Biochemist: This site mixes oily and charged chemistry: a helix displays leucine, methionine and alanines among glutamates and arginines, with loops alongside. How does a binder cover the nonpolar patch while accommodating the charges? The target is a CENP-V/GFA domain-containing protein from Pseudomonadota, and the binder is a 79-residue minibinder.

Target sequence: MIYRGACHCGAVHAEYETNQPVRLRHDGCGFCSSRGVKSASDPEGRLTLTSSQSFNRYRFGHKTTDFLICPDCGTYVATHMQGPHGPIGVINVVGLQIGALKHLPATLTSLEGESAEERLMRRAARWTPMTLREIGR

Starting binder sequence: GEQVVEEFLRELARFQRAVRRMYDGFLWSLRQQLEALRRAGQATGRAIAETAQGSWQRFERFFQREFREFLEDFARRHQ

Structure prediction before any mutation:
């Protein structure tokens, strides 16, 4: 199944491919909770983000991943970091306005006490292989 | 029934692939730690062994937690 979405202004488009039922999660951090983020990933899927401009990249806390934000409308669309085999990330189905997904229930996830190593292992195990593309390049 | 067992085995196979990704993450993290020792001029055999032992113990605890969560999640969805 390929799910398609975009940020509010349309400058960022996403294609999220997965062969698994989509299960959404709430991350408990203040950044995600204040925005109503519902997150999805599939380590055997594929995520492509296409943008007409460079992303704003926000980092906080341990600063180990980028939170990708549309520079025009300010929508948070996905995370992005390097994994053991290339870039990996997690989509924000609400920010990308993915109609088939955004109204599904999400499960709260707690990561209290996670070490830096555990974070890398968890992200390597769960995050989606991804590609960033700029139109006109 | 048999449907639930077949579903478990399918999800177990998916979890086995996740274990490989967890192991790759562990190796990735360990290499970064060992490179830091090398840059600091501290890469003695003892320091390397202690670093690898600690990293392995953390991987074991991480794996045990992930497998427990996998089983609990499965049980919850297939009551």
């Amino acid at each position: 199944m390929i799910y398609r979405g975009a940020c509010h202004c349309g400058a960022v488009h996403a294609e999220y491919e997965t062969n698994q039922p989509v299960r959404l999660r709430h991350d408990g951090c203040g950044f995600c909770s204040s925005r109503g983020v519902k997150s999805a990933s599939d380590p055997e899927g594929r995520l492509t983000l296409t943008s007409s401009q460079s992303f704003n990249r926000y980092r906080f806390g341990h600063k180990t991943t980028d939170f990708l934000i549309c520079p025009d409308c300010g929508t948070y669309v996905a995370t992005h970091m390097q994994g053991p085999h290339g870039p990996i990330g997690v989509i924000n189905v609400v920010g990308l306005q993915i109609g088939a997904l955004k109204h599904l229930p999400a499960t709260l996830t707690s990561l209290e006490g996670e070490s830096a190593e555990e974070r890398l292992m968890r992200r390597a195990a769960r995050w989606t292989p991804m590609t960033l593309r700029e139109i006109g390049r | 029934g048999e449907q639930v067992v077949e579903e478990f085995l399918r999800e177990l196979a998916r979890f086995q692939r996740a274990v490989r990704r967890m192991y790759d993450g562990f190796l990735w993290s360990l290499r970064q730690q060992l490179e830091a020792l090398r840059r600091a001029g501290q890469a003695t055999g003892r320091a390397i062994a202690e670093t690898a032992q600690g990293s392995w113990q953390r991987f074991e605890r991480f794996f045990q937690r992930e497998f427990r969560e996998f089983l609990e999640d499965f049980a919850r969805r297939h009551q």

Structural biologist: The starting design, our first baseline, meets the site with two helices. All structures and binding outcomes here are computed predictions, not measurements.

Biochemist: Take M22I with D24Y, in the binder's first helix. Met22 rests on the target's Ala125, while Asp24 lies against its Pro84 and hydrogen-bonds to its His85. What happens?

Structural biologist: Computed binding goes down. Ile22 reaches target Met121 as well as Ala125, and Tyr24 stays against the loop but lacks the hydrogen bond. That missing bond may be the cost, though the two mutations are not separated here.

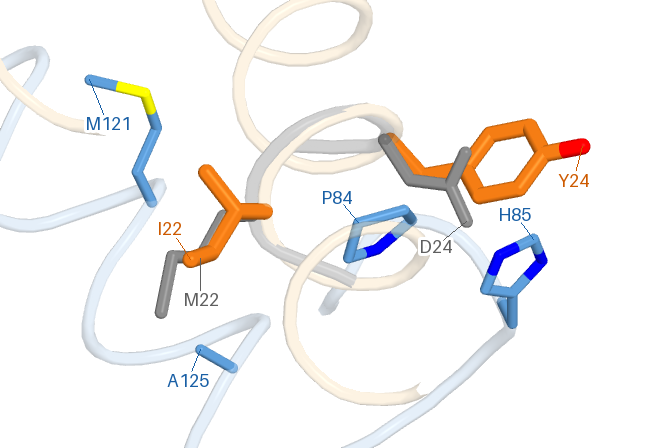
D24Y and M22I, with old side chains in gray, new ones in orange, and target Pro84, His85, Met121 and Ala125 in blue. Here and below, any dashes link polar atoms that lie close in one sampled model; the text counts only contacts that most of the models share.

Biochemist: What about D73E, in the second helix? Asp73 has no stable contact with the target.

Structural biologist: The ranking is essentially unchanged. Glu73 finds no lasting partner either, so the same charge on a longer arm seems to add nothing.

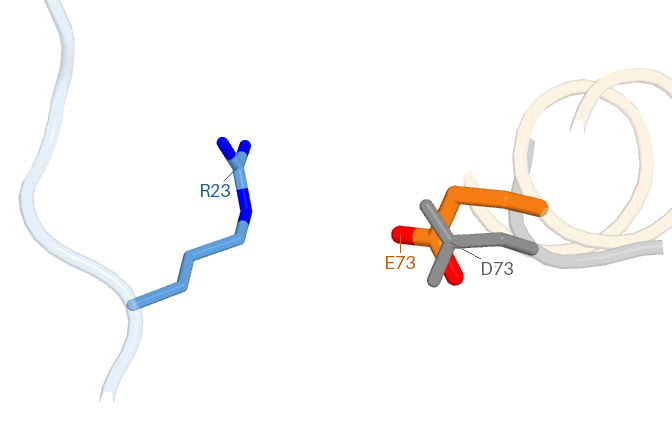
D73E, shown with target Arg23.

Biochemist: G25A adds a methyl group to the first helix, where Gly25 only grazes the target's Pro84, Met121 and Ala124. How does it fare?

Structural biologist: It is predicted to boost binding, and G25A joins the baseline. Ala25 nestles against target Leu120 and Met121, although binder Phe26 loses its contact with Met121. The methyl probably fills a small nonpolar gap, and alanine also favors a helix more than glycine does.

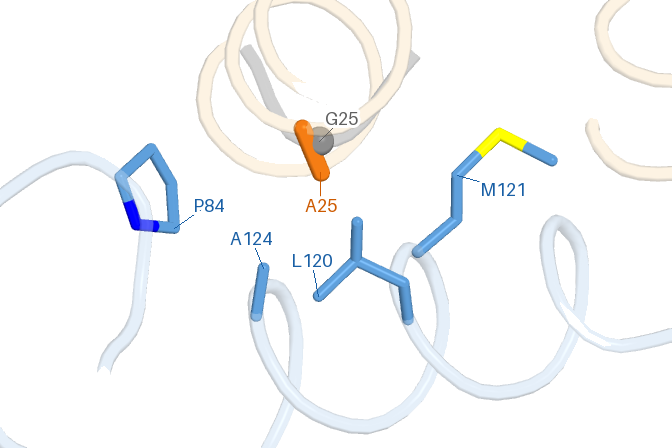
G25A among target Pro84, Leu120, Met121 and Ala124.

Biochemist: And A25W with W28V? Ala25 touches target Leu120 and Met121, and Trp28, a turn along, covers target Gln82, Gly83, Pro84 and Leu120.

Structural biologist: That variant ranks worse. Trp25 spreads across the target's loop and helix, but Val28 makes no stable contact. Binder Arg21 loses its salt bridge to target Glu44, and binder Gln33 and Ser55 lose hydrogen bonds to target Glu117. Relocating the large ring may change how the whole binder sits.

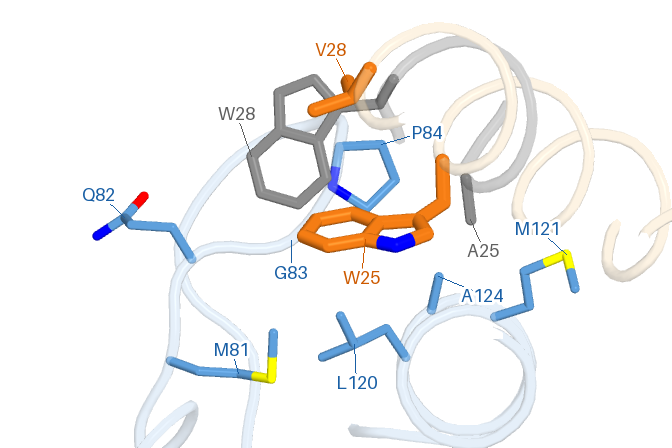
A25W and W28V, with target Gln82, Gly83, Pro84, Leu120, Met121 and Ala124.

Biochemist: Arg65, on the second helix, forms a salt bridge with target Glu118. What does R65K do?

Structural biologist: Predicted binding holds level. Lys65 has no persistent contact, which suggests that this bridge contributes little, as is common for ion pairs exposed to water.

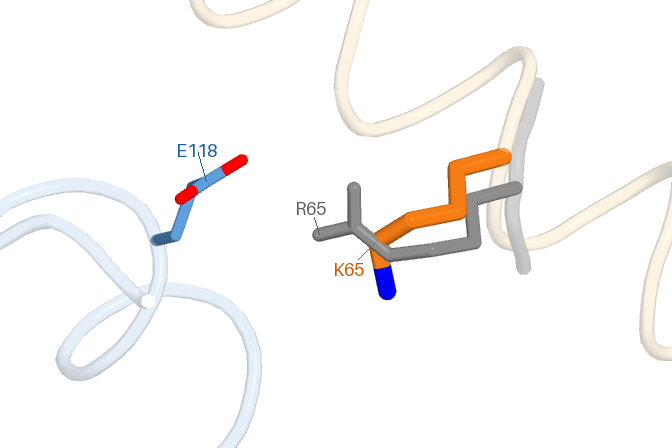
R65K beside target Glu118.

Biochemist: Q33K puts a charge in the first helix, where Gln33 hydrogen-bonds to target Glu117. Does that matter?

Structural biologist: It makes no appreciable difference to the ranking. Lys33 lies against Glu117 and forms a salt bridge, apparently an even trade for the hydrogen bond.

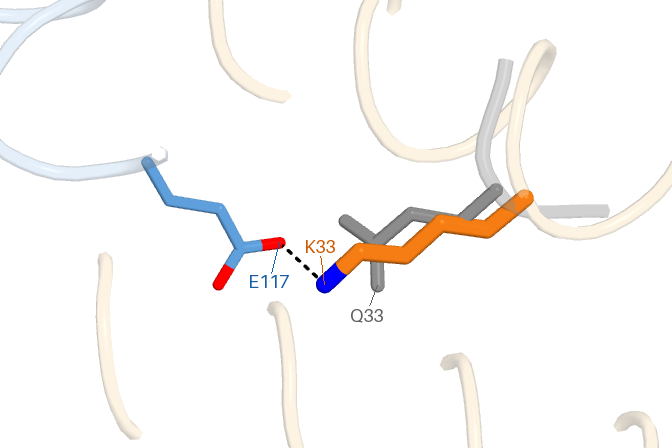
Q33K beside target Glu117.

Biochemist: Consider R21F with S29P, both in the first helix. Arg21 touches target Pro43, Ala124 and Ala125 and pairs with target Glu44. Ser29 just brushes target Glu117 and Leu120.

Structural biologist: The result is a large predicted loss. Phe21 contacts target Pro43, His85 and Ala124 but cannot form the salt bridge, and Pro29 meets Leu120. Proline lacks the backbone hydrogen that a helix uses for bonding, so distortion is plausible, but either mutation could be responsible.

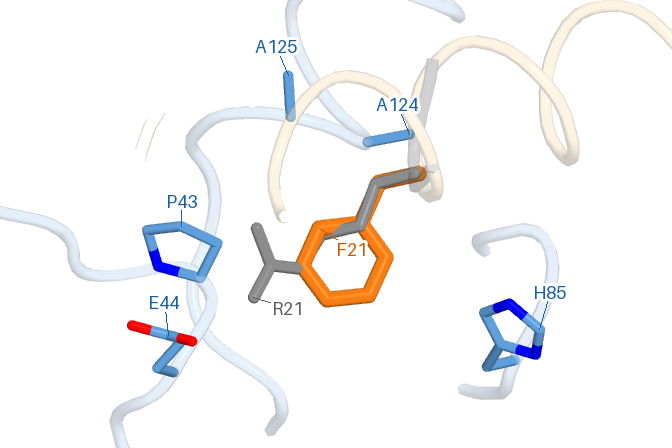
R21F among target Pro43, Glu44, His85, Ala124 and Ala125.

Biochemist: What about D24T alone? Binder Asp24 still sits against target Pro84 and His85, hydrogen-bonding to the histidine.

Structural biologist: It is expected to hurt. Thr24 touches both residues but makes no hydrogen bond. Tyrosine shows the same pattern, so the likely lesson is that contact with this loop cannot replace aspartate's polar interaction with His85.

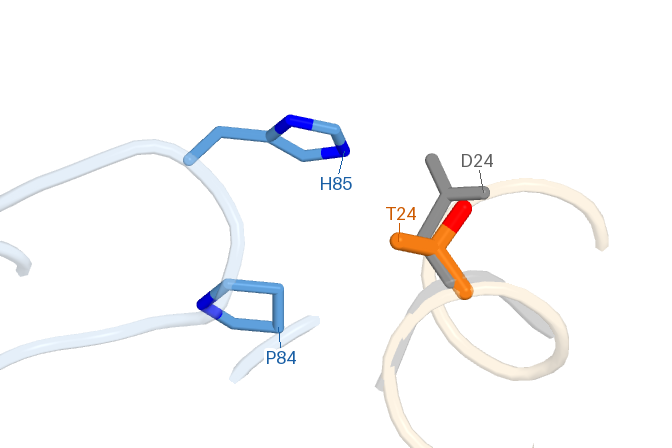
D24T against target Pro84 and His85.

Biochemist: R20G and F62V change one residue in each helix. Binder Arg20 has no regular partner on the target, and Phe62 lies on target Glu118, Met121 and Arg122. What is the outcome?

Structural biologist: Computed binding goes up sharply, and both mutations enter the baseline alongside G25A. Val62 keeps the same neighbors, while Gly20 stays out of contact. Elsewhere, binder Ala18, Ala25 and Phe26 gain contacts with target Ala125, Pro84 and Met121, respectively, and binder Arg65 loses its bridge to Glu118. The smaller valine may let the helices settle more snugly, although a contribution from Gly20 cannot be excluded.

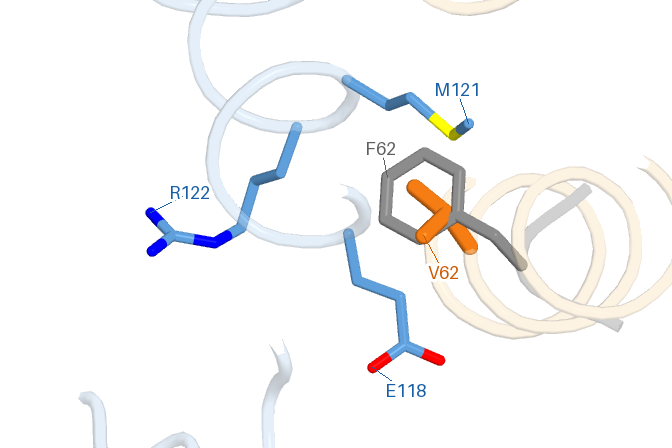
F62V against target Glu118, Met121 and Arg122.

Biochemist: How does R76M compare? Arg76, near the end of the second helix, makes no sustained target contact.

Structural biologist: It ranks about the same. Met76 does not engage the target either, so the charge here appears dispensable.

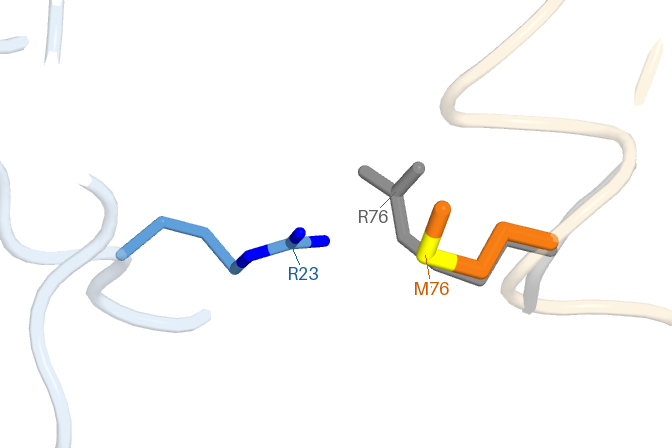
R76M, shown with target Arg23.

Biochemist: In this baseline, Phe26 of the first helix leans on target Met121. What follows from F26P?

Structural biologist: It is predicted to diminish binding greatly. Pro26 still touches Met121, but binder Asp24 and Ala25 lose their packing against target Pro84, and binder Trp28 loses target Gly83. Besides removing an aromatic ring, proline probably distorts the stretch of helix that presents those residues to the loop.

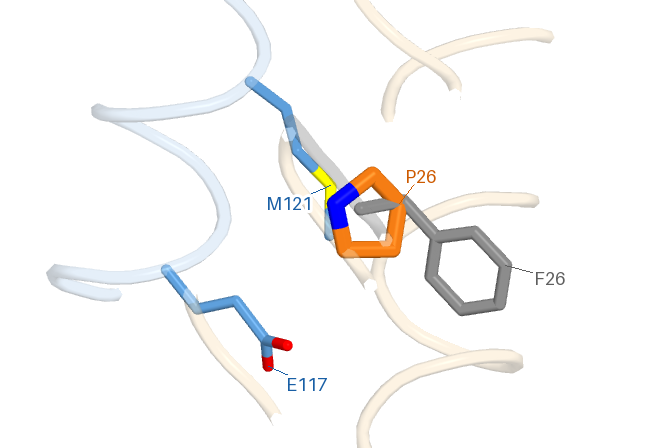
F26P, with target Glu117 and Met121.

Biochemist: And L30R? Leu30, in the first helix, has only a glancing contact with target Glu117.

Structural biologist: The predicted effect is neutral. Arg30 also just skims Glu117 and forms no salt bridge, so an opposite charge nearby does not seem to be enough.

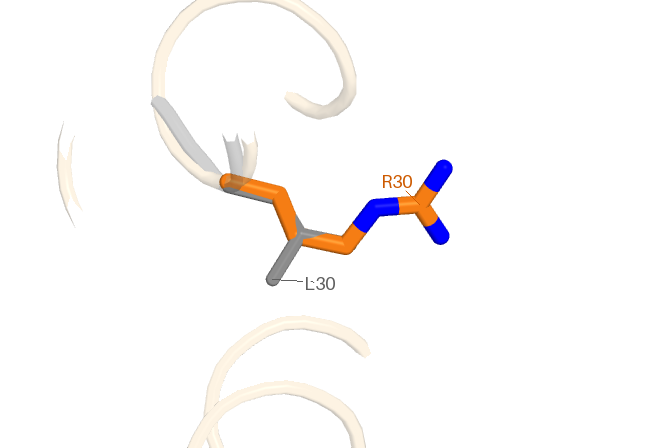
L30R, with no target residue near enough to be drawn.

Biochemist: R14K alters the early part of that helix, where Arg14 touches target Gln20 and bridges to target Asp42 and Glu44. How does lysine do?

Structural biologist: Computed binding hardly moves. Lys14 rests on Gln20 and hydrogen-bonds to it, without either salt bridge. The new bond may compensate, or those bridges may be worth little.

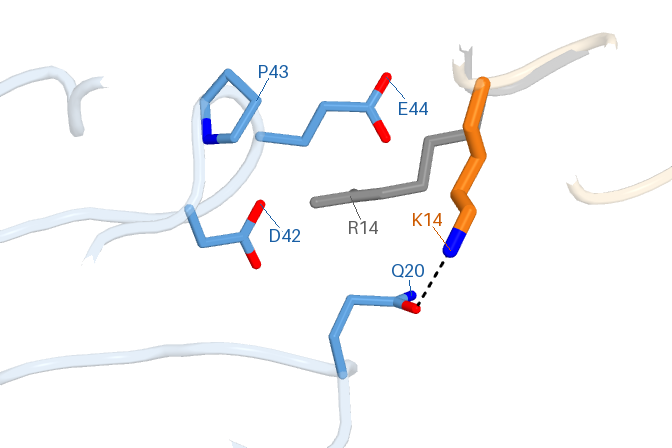
R14K near target Gln20, Asp42, Pro43 and Glu44.

Biochemist: Glu66 and Glu69, on the second helix, both form salt bridges with target Arg126. What about E66R with E69Q?

Structural biologist: The pair gives a predicted loss. Arg66 contacts target Ala125 and Arg126, placing two positive charges together, and Gln69 scarcely reaches Arg126. Binder Met22 also loses target Met121, and binder Asp73 loses the bridge it makes to target Arg23 in this baseline. Exchanging attraction for repulsion is a likely cause, though each mutation's share is unknown.

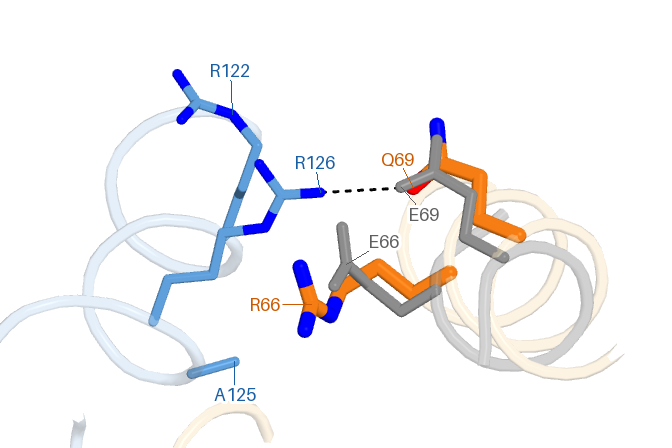
E66R and E69Q, with target Arg122, Ala125 and Arg126.

Biochemist: Take A25I with R77L. Binder Ala25 now fits against target Pro84, Leu120 and Met121, while Arg77, at the end of the second helix, touches the like-charged target Arg23.

Structural biologist: Together they are expected to hurt. Ile25 keeps alanine's partners, and Leu77 has no stable contact. Binder Asp24 no longer packs against target Pro84 and His85, binder Arg21 swaps its bridge to target Glu44 for a hydrogen bond to the backbone of target Ala124, and binder Arg65 approaches target Arg126. Isoleucine may wedge the surfaces apart. That would fit the tryptophan variant too, but neither changes position 25 alone.

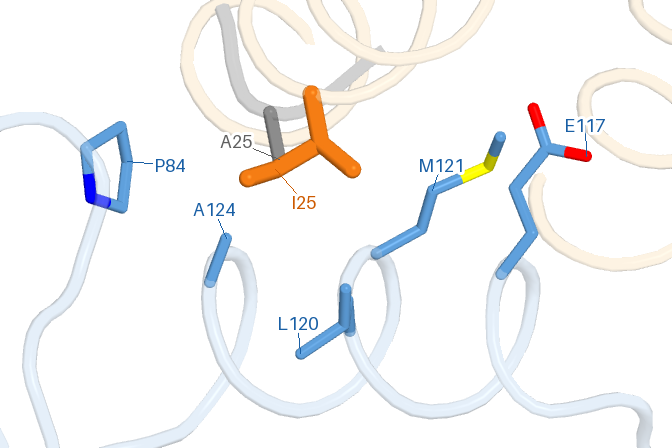
A25I among target Pro84, Glu117, Leu120, Met121 and Ala124.

Biochemist: What does R77Q do by itself to that encounter between binder Arg77 and target Arg23?

Structural biologist: It leaves the ranking much as it is. Gln77 hydrogen-bonds to Arg23, but binder Asp73 loses its bridge to the same residue, so the effects may cancel. This tolerance also points tentatively to Ile25 as the trouble in the previous variant.

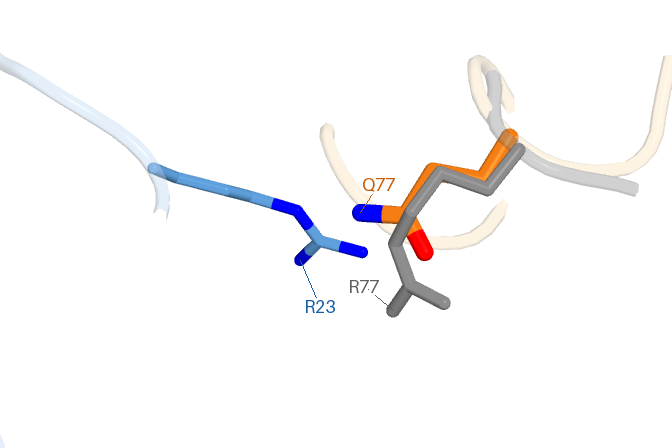
R77Q beside target Arg23.

Biochemist: Q33N shortens binder Gln33, which hydrogen-bonds to target Glu117. Does the length count?

Structural biologist: No real change is predicted. Asn33 keeps the bond. Taken with the lysine variant, this suggests that several polar side chains can serve here.

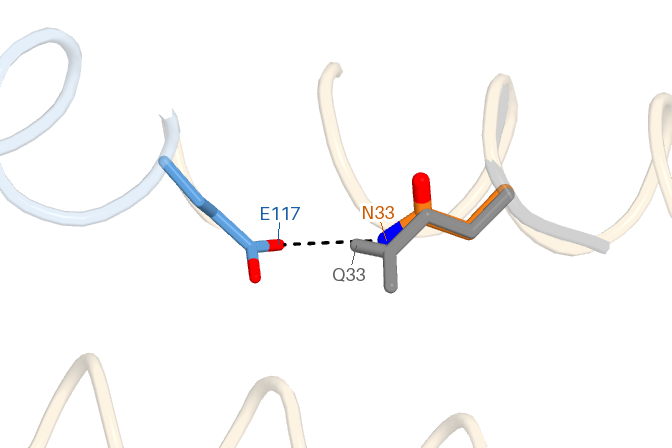
Q33N beside target Glu117.

Biochemist: How about R58K with R76A, in the second helix? Arg58 bridges to target Glu117 and rests on target Glu118, while Arg76 has no lasting contact.

Structural biologist: The variant is on a par with the baseline. Lys58 touches both glutamates and retains the bridge, and Ala76 stays disengaged. Either positive side chain seems adequate at position 58.

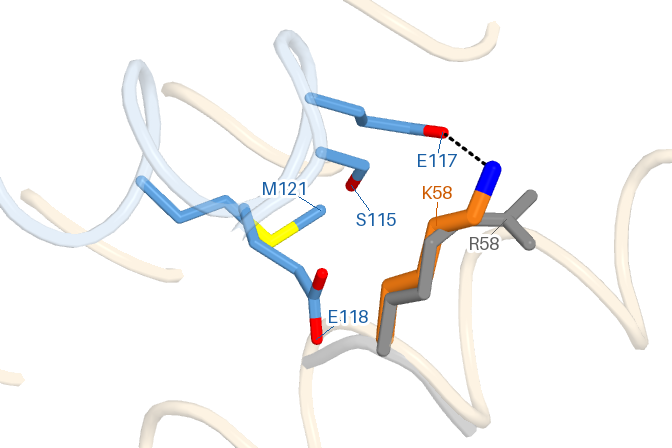
R58K, with target Ser115, Glu117, Glu118 and Met121.

Biochemist: And W28L with V62F? Binder Trp28 spans target Gln82, Gly83, Pro84 and Leu120, and binder Val62 sits on target Glu118, Met121 and Arg122.

Structural biologist: Computed binding goes down. Leu28 retains only Pro84 and Leu120, while Phe62 has valine's partners. Binder Arg65 regains its bridge to Glu118, but binder Ala18, Met22 and Ala25 lose target Ala125, Met121 and Pro84, respectively. This partly reverses the contact changes seen with R20G and F62V, supporting the idea that phenylalanine props the interface open. The smaller side chain at 28 may also cost something.

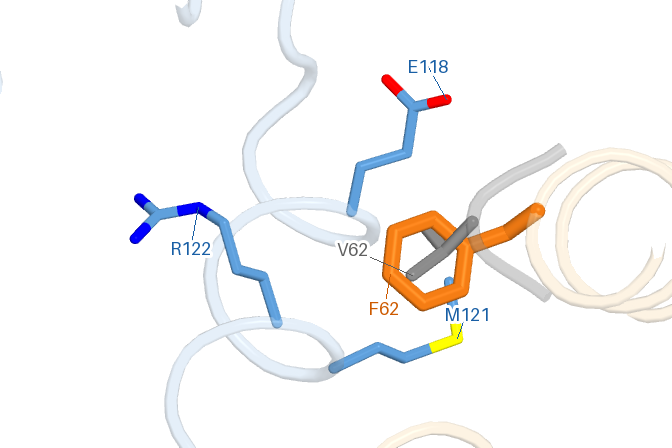
V62F against target Glu118, Met121 and Arg122.

Biochemist: Which design ranks best overall?

Structural biologist: The one carrying R20G, G25A and F62V. It ranks far better than the start, and its interface is predicted with confidence.

Its sequence is: GEQVVEEFLRELARFQRAVGRMYDAFLWSLRQQLEALRRAGQATGRAIAETAQGSWQRFERVFQREFREFLEDFARRHQ

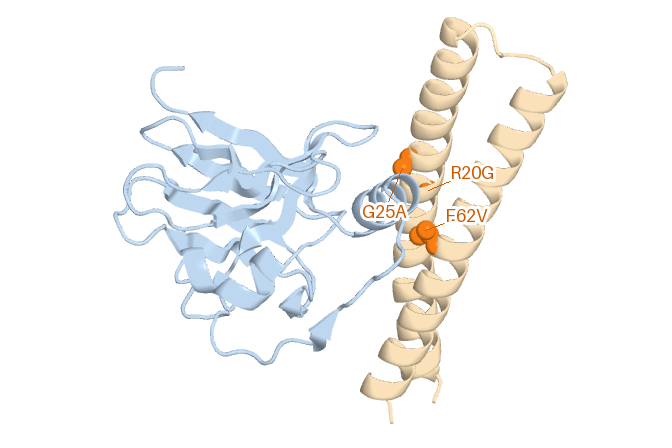
The whole final complex, with the target in pale blue, the binder in pale orange, and side chains that differ from the start as orange spheres.

Biochemist: So what does this target want from a binder?

Structural biologist: The predictions favor a closely fitted nonpolar center over the target's Pro84, Leu120, Met121 and Ala125. On the binder, that means a small alanine at 25, the only gain traced to a single mutation, with Ala18, Met22 and Phe26 around it. A broad tryptophan at 28 and a compact valine at 62 also appear preferred, though that evidence comes from paired mutations.

Around the center, they favor binder Asp24 hydrogen-bonding to target His85 and, less certainly, binder Arg21 facing target Glu44 and acidic residues at 66 and 69 facing target Arg126. Binder positions 14, 30, 33, 58, 65, 73, 76 and 77 each tolerate at least one substitution, with no predicted gain. The things to avoid are proline within the first helix's binding stretch, loss of the bond to target His85, and probably bulk at 25 or 62 and positive charge at 66.